An aspartate near the end of a helix stood out on the target, an HMA domain-containing protein from Alicyclobacillaceae. Its negative charge lay beside a shallow patch of alanine, valine and leucine, facing an antibody Fv.

Target sequence: MAEMTVKVLGMTCDHCKRAVEQALQALPGVSKAQANVAAGLATIEFTKQLSEEAVKVAIEDAGYDWGGKA

Starting heavy and light chains: VH: EVQLVQSGAELKKPGESLKISCKASGYNFAYNWMVWVRQMPGEGLEWMGSIYPADSDTRYSLSFEGRVTFSVDKSTTTAYLQWSSLKVSDSAIYYCARFRYGSRPKDNYFPWGQGTLVTVSS VL: DIVMTQSPSSLSASVGDRVTITCRASQSIDEFLNWYQQKPGKAPKVLIYAADQLGSGIPSRFSGSGSGSHFTLTISSLQPEDFATYYCQETFSIAKGTFGQGTKVEIK

Folding the sequences together gives this model.
């Protein structure tokens, strides 16, 4: 089990949190995703190689900006 | 500019194989789930399954597992749906669509292919 | 698996009427629900995503509401071009999307 923490810009509410978490959890191999709105971060647990580009696309499809790895 | 263009209508006989295509453009094909949807004549929309092109992770509906195969060619950004042996009951329109999550996606596009009519008759 | 149930199966209404279509999920799906419009011979087109977000280029007379297991699509003032079949779809299941059976709207 591996973990990645990334910056997510523009999260301001609980709806934002759920949208980001759902999009990240839909990525193949992701077992858990948790967004922290106050910190502007998302933590992703995964069981197989997870591309940063896949994470970026998922965050942007949720309507927020990729801020890079934390 | 975002679009899905499907291959043309097919007239086939029972027992024949078939592979139909869905060409994607204007978005990141590799890192977006694509779904296949069946619509039988006069009926509703039915999820057949999904594929994630980057690693070909594939999820089939129970109704279609073992009946169809999904594949992709990332170099041509094309998804494929194929049958090894068609039945008359496979006669339908088949759609590909980009599967989206999120409340405010940047491009705001939810493209569907135009559909491929498959007619299987003896 | 999640079962999506739409009601009504069909309806007839006049131009200018307020039309409401409902969709119920067999379990809570949060806000992960899309609404589509399909006209005869055409591919479906997204109207509403994430329960209440208006699709690109969709007229403001369309709106969605609800969360959990009960959702509504509303057309505030029915227009002749709104003759179509409408589908809800859950997007809660990972990489899967179950459709409701559809609601046919006829204009009188």
């Amino acid at each position: 089990m591996a973990e990645m923490t990334v910056k997510v810009l523009g999260m301001t509410c609980d709806h934002c949190k759920r949208a980001v978490e759902q999009a990240l959890q839909a990525l193949p191999g992701v077992s858990k995703a948790q967004a922290n709105v106050a910190a502007g971060l998302a933590t992703i647990e995964f069981t197989k190689q997870l591309s940063e580009e896949a994470v970026k696309v998922a965050i942007e499809d949720a309507g927020y900006d990729w801020g890079g790895k934390a | 500019e975002v679009q899905l263009v499907q291959s043309g209508a097919e007239l086939k006989k029972p027992g024949e194989s078939l592979k139909i295509s869905c060409k994607a453009s204007g978005y990141n094909f590799a890192y977006n789930w694509m779904v296949w949807v069946r619509q039988m004549p006069g009926e509703g929309l039915e999820w057949m399954g999904s594929i994630y092109p980057a690693d070909s992770d594939t999820r089939y509906s129970l109704s279609f597992e073992g009946r169809v195969t999904f594949s992709v060619d990332k170099s041509t950004t094309t998804a494929y749906l194929q049958w090894s042996s068609l039945k008359v009951s496979d006669s339908a329109i088949y759609y590909c669509a980009r599967f989206r999550y999120g409340s405010r996606p940047k491009d705001n596009y939810f493209p569907w292919g135009q559909g491929t009519l498959v007619t299987v008759s003896s | 698996d999640i079962v999506m149930t739409q009601s009504p199966s069909s309806l007839s209404a006049s131009v200018g009427d307020r039309v409401t279509i409902t969709c119920r999920a067999s379990q809570s799906i949060d806000e992960f629900l899309n609404w589509y419009q399909q006209k005869p011979g055409k591919a479906p087109k997204v109207l509403i995503y994430a329960a209440d977000q208006l699709g690109s280029g969709i007229p403001s007379r369309f709106s969605g509401s609800g969360s959990g297991s009960h959702f509504t699509l509303t057309i505030s003032s029915l227009q002749p071009e709104d003759f179509a079949t409408y589908y809800c779809q859950e997007t809660f299941s990972i990489a899967k999307g179950t459709f409701g059976q559809g609601t046919k709207v006829e204009i009188k």

All structures and binding effects described here were computed, not measured. Residues are numbered sequentially along each chain, not by an antibody scheme. Binder residues are marked heavy or light; all others, including that aspartate, D61, belong to the target.

## Trial 1: light E31P

Light E31P was predicted to weaken binding. The CDR-L1 glutamate had rested against H15 and hydrogen-bonded to it. Proline cannot make that side-chain bond and restricts the backbone, either of which might have mattered. The variant could not be placed reliably on the target, and the starting design remained the running best.

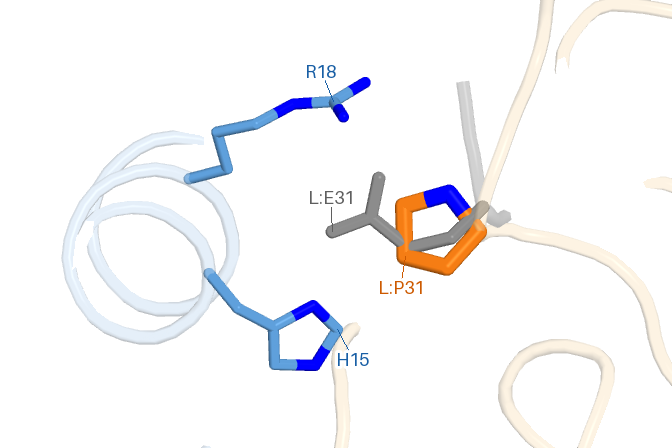
Light E31P near H15 and R18, with the old side chain gray, the new one orange and target residues blue. Only one of the repeated predictions is pictured each time, with dashes for its possible hydrogen bonds; the discussion ignores those that don't recur across predictions.

## Trial 2: heavy Y101N, light F92Y

Heavy Y101N with light F92Y was predicted to be very harmful. In CDR-H3, heavy Y101 had covered A26, while the backbone of light F92 in CDR-L3 had hydrogen-bonded to Q22. No dependable complex emerged. Replacing a ring with a small polar amide plausibly cost nonpolar contact, though the two substitutions could not be separated.

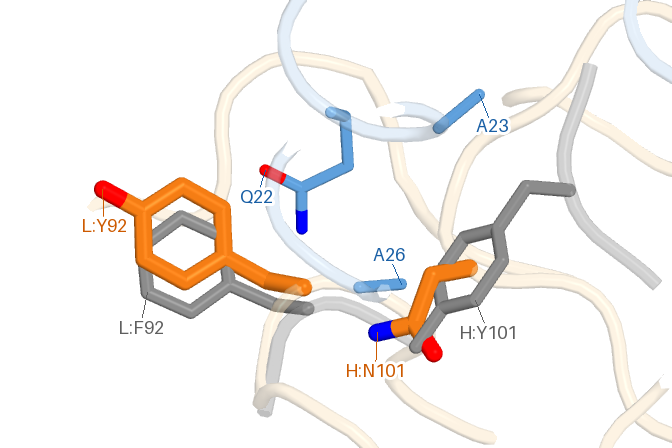
Heavy Y101N and light F92Y with Q22, A23 and A26.

## Trial 3: heavy D57F, heavy G102D

Heavy D57F and heavy G102D together made a far poorer predicted binder, with an uncertain placement. Heavy D57 in CDR-H2 had touched P28 and formed a salt bridge with K48, which phenylalanine cannot do. Heavy G102 had grazed D61 and A62, so an aspartate there may have brought crowding or charge repulsion.

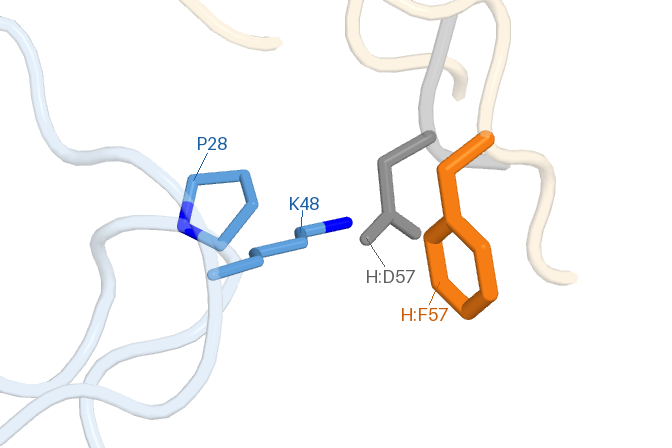
Heavy D57F beside P28 and K48, with the variant overlaid on the earlier pose.

## Trial 4: heavy Y31F, heavy G102R

The pairing of heavy Y31F and heavy G102R underperformed badly in silico. Heavy Y31 in CDR-H1 had lain across S51, E53, A54 and V57; the variant's contacts could not be established. Both charges had now fared poorly at heavy 102, suggesting a need for glycine's small size or flexibility, although each came with another substitution.

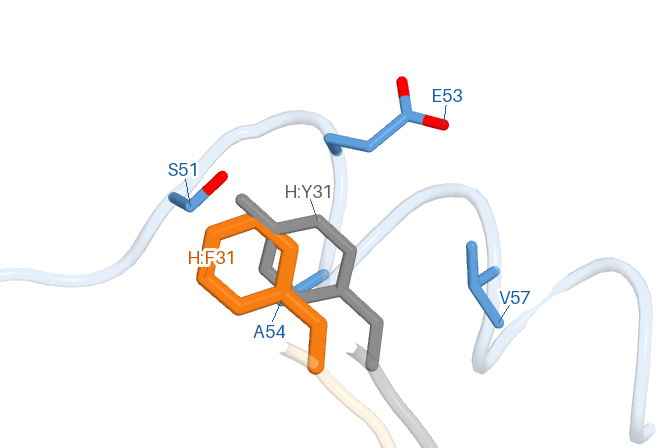
Heavy Y31F beside S51, E53, A54 and V57, with the variant overlaid on the earlier pose.

## Trial 5: heavy R100N

Heavy R100N was predicted to strengthen binding and became the running best. It gave up a CDR-H3 salt bridge to D61, which the asparagine only brushed. However, heavy N32 gained a hydrogen bond to D61, light F32 reached R18, and the negative heavy D107 no longer sat close to D61. Heavy N28 lost its bond to E53, and heavy P105 its contact with D61. Removing the long arginine may have let the loops settle better: a salt bridge near solvent does not always repay the cost of shedding water and fixing a flexible side chain.

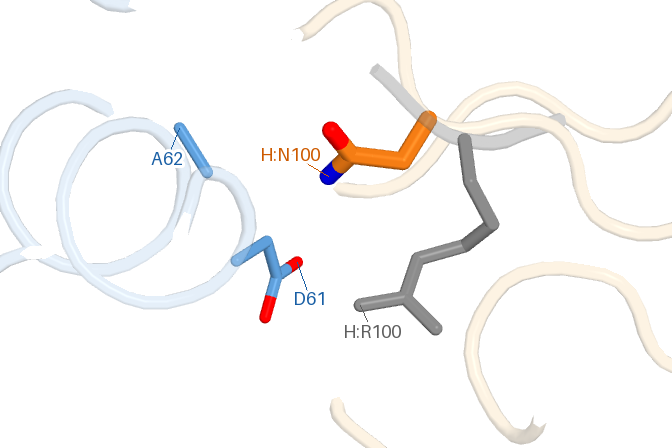
Heavy R100N beside D61 and A62.

## Trial 6: heavy S103Y, heavy R104Q

Heavy S103Y plus heavy R104Q was predicted to be harmless but no help, and was not kept. Both CDR-H3 positions had only skimmed the target. The tyrosine now leaned on H15, and the glutamine met D61 and A62, hydrogen-bonding to the D61 backbone. Heavy N28, meanwhile, left V57. New contacts alone did not guarantee a gain.

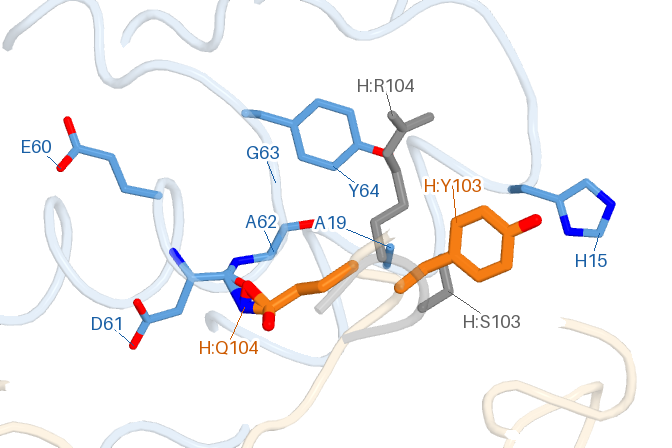
Heavy S103Y and R104Q with H15, A19 and E60 through Y64.

## Trial 7: heavy D55Y, heavy R104E

Combining heavy D55Y with heavy R104E was predicted to weaken binding greatly, and left the complex poorly defined. The first removed a CDR-H2 salt bridge to K48. The second put a negative charge on a position bordering A62, G63 and Y64, near the acidic E60 and D61. Either could have contributed.

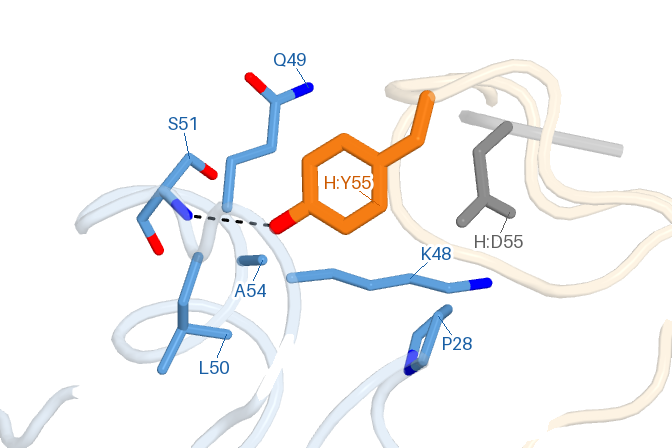
Heavy D55Y with P28, K48 through S51, and A54.

## Trial 8: heavy Y52R, light F92N

Heavy Y52R with light F92N gave a much poorer predicted binder, without a trustworthy pose. The CDR-H2 tyrosine had rested on L27 and P28, a nonpolar surface that probably suits a ring better than a charge, especially with K48 nearby. Light F92 had bonded to Q22 through its backbone, so that contact did not explain any side-chain preference.

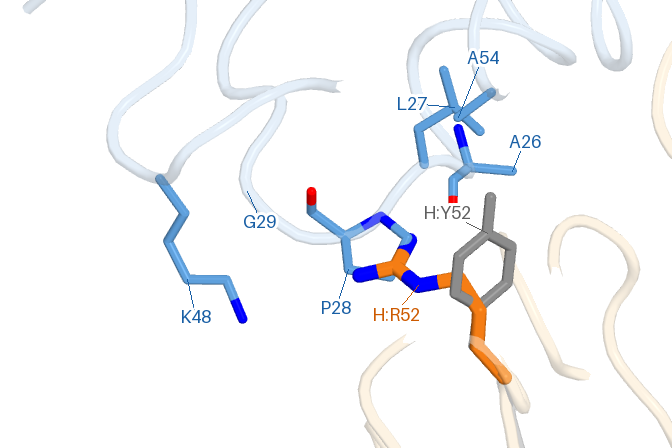
Heavy Y52R near A26 through G29, K48 and A54, with the variant overlaid on the earlier pose.

## Trial 9: heavy S103L, light I94S

Heavy S103L and light I94S together underperformed in silico. The leucine settled against A19, which serine had hardly reached. In CDR-L3, light 94 exchanged its packing against Q25 and A26 for a hydrogen bond to the Q25 backbone, while light E31 stopped leaning on H15. The lost packing may have outweighed the additions.

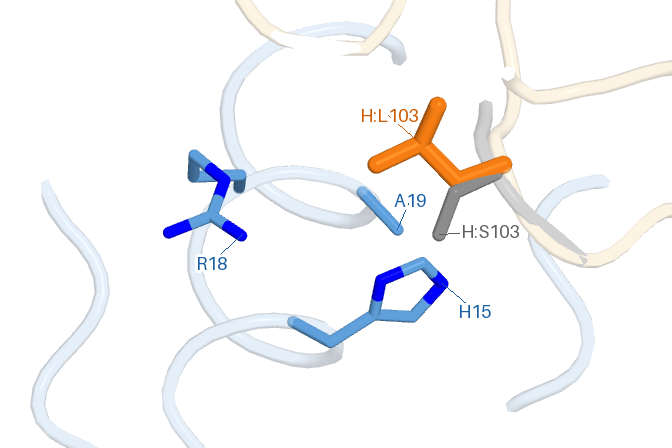
Heavy S103L with H15, R18 and A19.

## Trial 10: heavy N32Y, heavy F99Y

Heavy N32Y with heavy F99Y outperformed the running best by a wide margin in silico and replaced it. In CDR-H1, heavy 32 traded a hydrogen bond to D61 for a ring lying over V57 and D61. In CDR-H3, heavy 99, previously without lasting contact, reached A26. Heavy Y101 gained L27 and A58, and heavy N28 moved from V57 back to its bond with E53, while heavy Y52 lost L27. Fuller aromatic coverage of the nonpolar patch was a likely reason, but neither substitution could be credited alone.

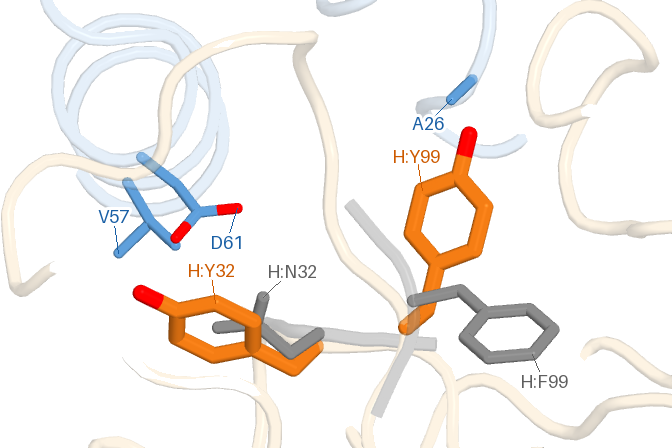
Heavy N32Y and F99Y with A26, V57 and D61.

## Trial 11: heavy Y101F, light A95P

Heavy Y101F plus light A95P was predicted to be helpful, and both were carried forward. The phenylalanine lost V57 but kept contact with A23, A26, L27, A58 and D61, along with the backbone hydrogen bond to D61. These mostly nonpolar surroundings may suit a ring without a hydroxyl. Light 95, previously out of steady contact, just reached A26, and proline may have stiffened CDR-L3.

Heavy N100 now met and hydrogen-bonded to D61, and heavy Y52 regained L27. In exchange, heavy R98 lost a salt bridge to D61, heavy Y99 left A26, and light F92 lost its bond to Q22.

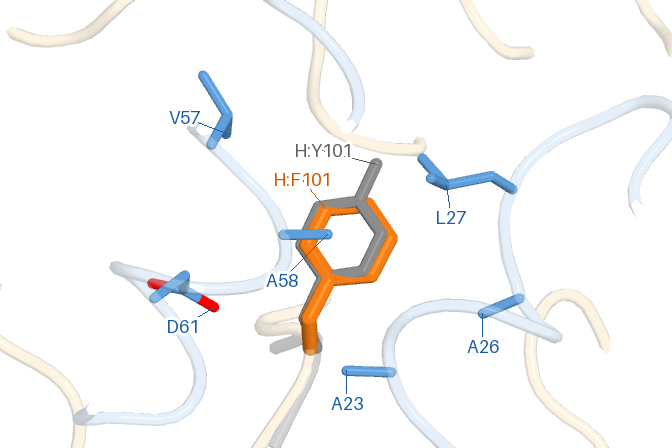
Heavy Y101F with A23, A26, L27, V57, A58 and D61.

## Trial 12: heavy Y52F, light I94S

Heavy Y52F with light I94S was predicted to be harmful. The heavy-chain ring still covered L27 and P28, while the serine kept contact with A26 and added a hydrogen bond to Q22. CDR-H3 gained backbone bonds to Q22, E60 and G63, but heavy R104 lost its packing against G63, and heavy Y32 lost a bond it had by then formed to D61. These mixed changes did not clearly explain the decline.

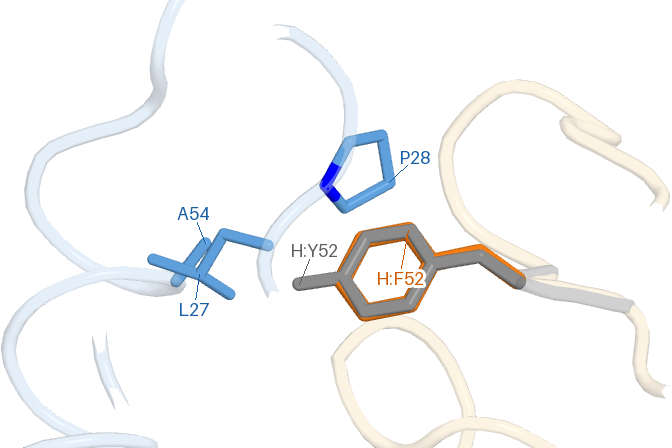
Heavy Y52F with L27, P28 and A54.

## Trial 13: heavy N28R, light D30Y

Heavy N28R and light D30Y made a far poorer predicted binder. Both positions had been only marginally in contact. The CDR-H1 arginine formed a salt bridge with E53 and the CDR-L1 tyrosine lay against R18, so the visible contacts did not account for the loss. Removing a negative charge near R18 was one possible cost.

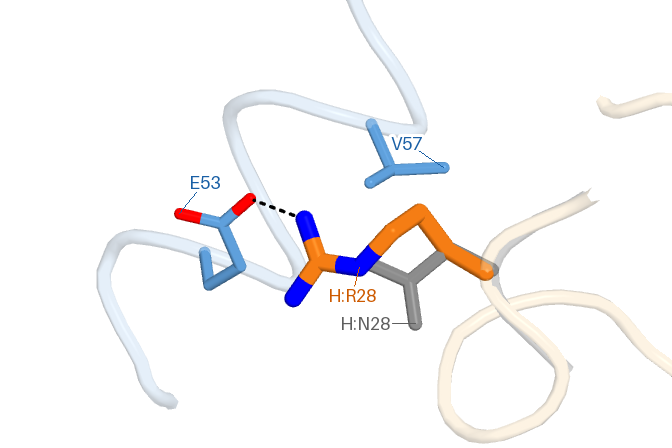
Heavy N28R with E53 and V57.

## Trial 14: light D30Y, light G55Q

Light D30Y with light G55Q, in CDR-L2, was predicted to weaken binding sharply. Neither new side chain held a lasting contact. Farther away, heavy Y32 lost its bond to D61 and heavy F101 left L27, although heavy D107 moved away from the like-charged D61. Light D30Y was common to this trial and the previous one, making it a suspect without isolating it.

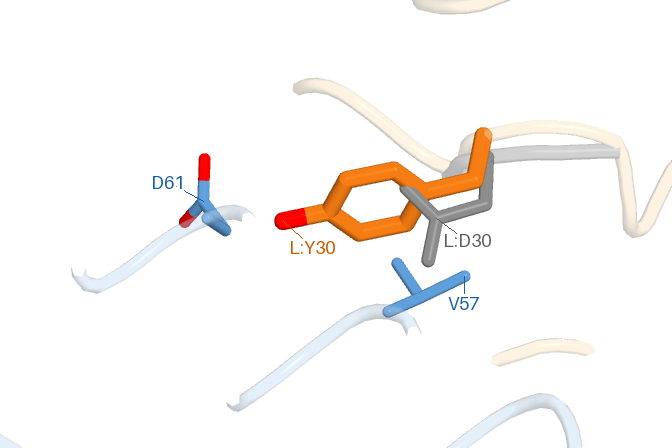
Light D30Y with V57 and D61, the old binder overlaid on the new pose.

## Trial 15: heavy R59A, light I94S

Heavy R59A with light I94S underperformed severely in silico and could not be positioned with confidence. The CDR-H2 arginine had only grazed P28, while the isoleucine had covered A26. Every variant containing light I94S had lost ground, hinting that a nonpolar side chain belonged there, though it was never tested alone.

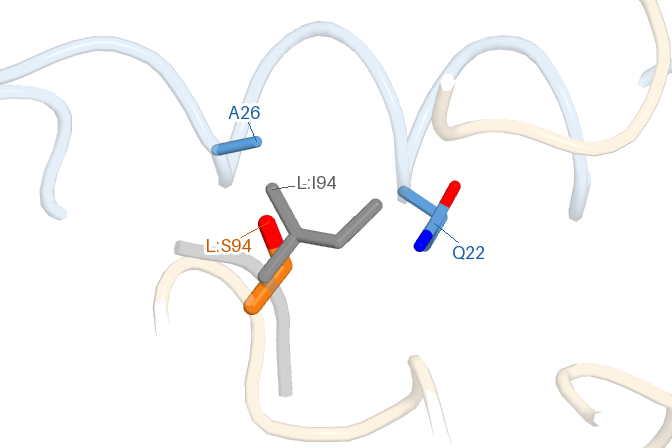
Light I94S near Q22 and A26, with the variant overlaid on the earlier pose.

## What the predictions favored

The best design came from trial 11 and carried heavy N32Y, F99Y, R100N and Y101F with light A95P. It was a far better predicted binder than the start, with a confidently modelled interface.

Final sequences: VH: EVQLVQSGAELKKPGESLKISCKASGYNFAYYWMVWVRQMPGEGLEWMGSIYPADSDTRYSLSFEGRVTFSVDKSTTTAYLQWSSLKVSDSAIYYCARYNFGSRPKDNYFPWGQGTLVTVSS VL: DIVMTQSPSSLSASVGDRVTITCRASQSIDEFLNWYQQKPGKAPKVLIYAADQLGSGIPSRFSGSGSGSHFTLTISSLQPEDFATYYCQETFSIPKGTFGQGTKVEIK

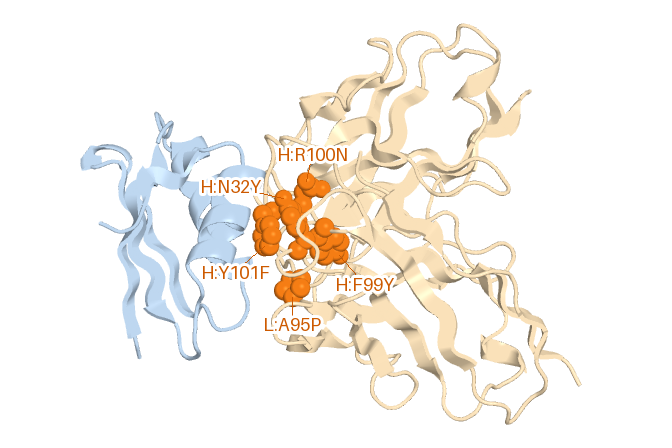
The final complex, with the target pale blue, the binder pale orange and side chains differing from the start as orange spheres.

The predictions favored aromatic coverage of the nonpolar patch: heavy F101 over A23, A26, L27 and A58, heavy Y31 and Y32 over V57, and heavy W33 and Y52 at P28, with light I94 against A26. At D61 they favored neutral hydrogen-bonding partners, heavy N100 and Y32, and specifically asparagine over arginine at heavy 100. Acidic side chains suited the basic edges, with heavy D55 and D57 facing K48 and light E31 facing H15 and R18.

The predictions argued against proline at light 31 and, less directly because the substitutions came in pairs, against charges at heavy 102, small polar residues at heavy 101 or light 94, and aromatic replacements for heavy D55, heavy D57 or light D30.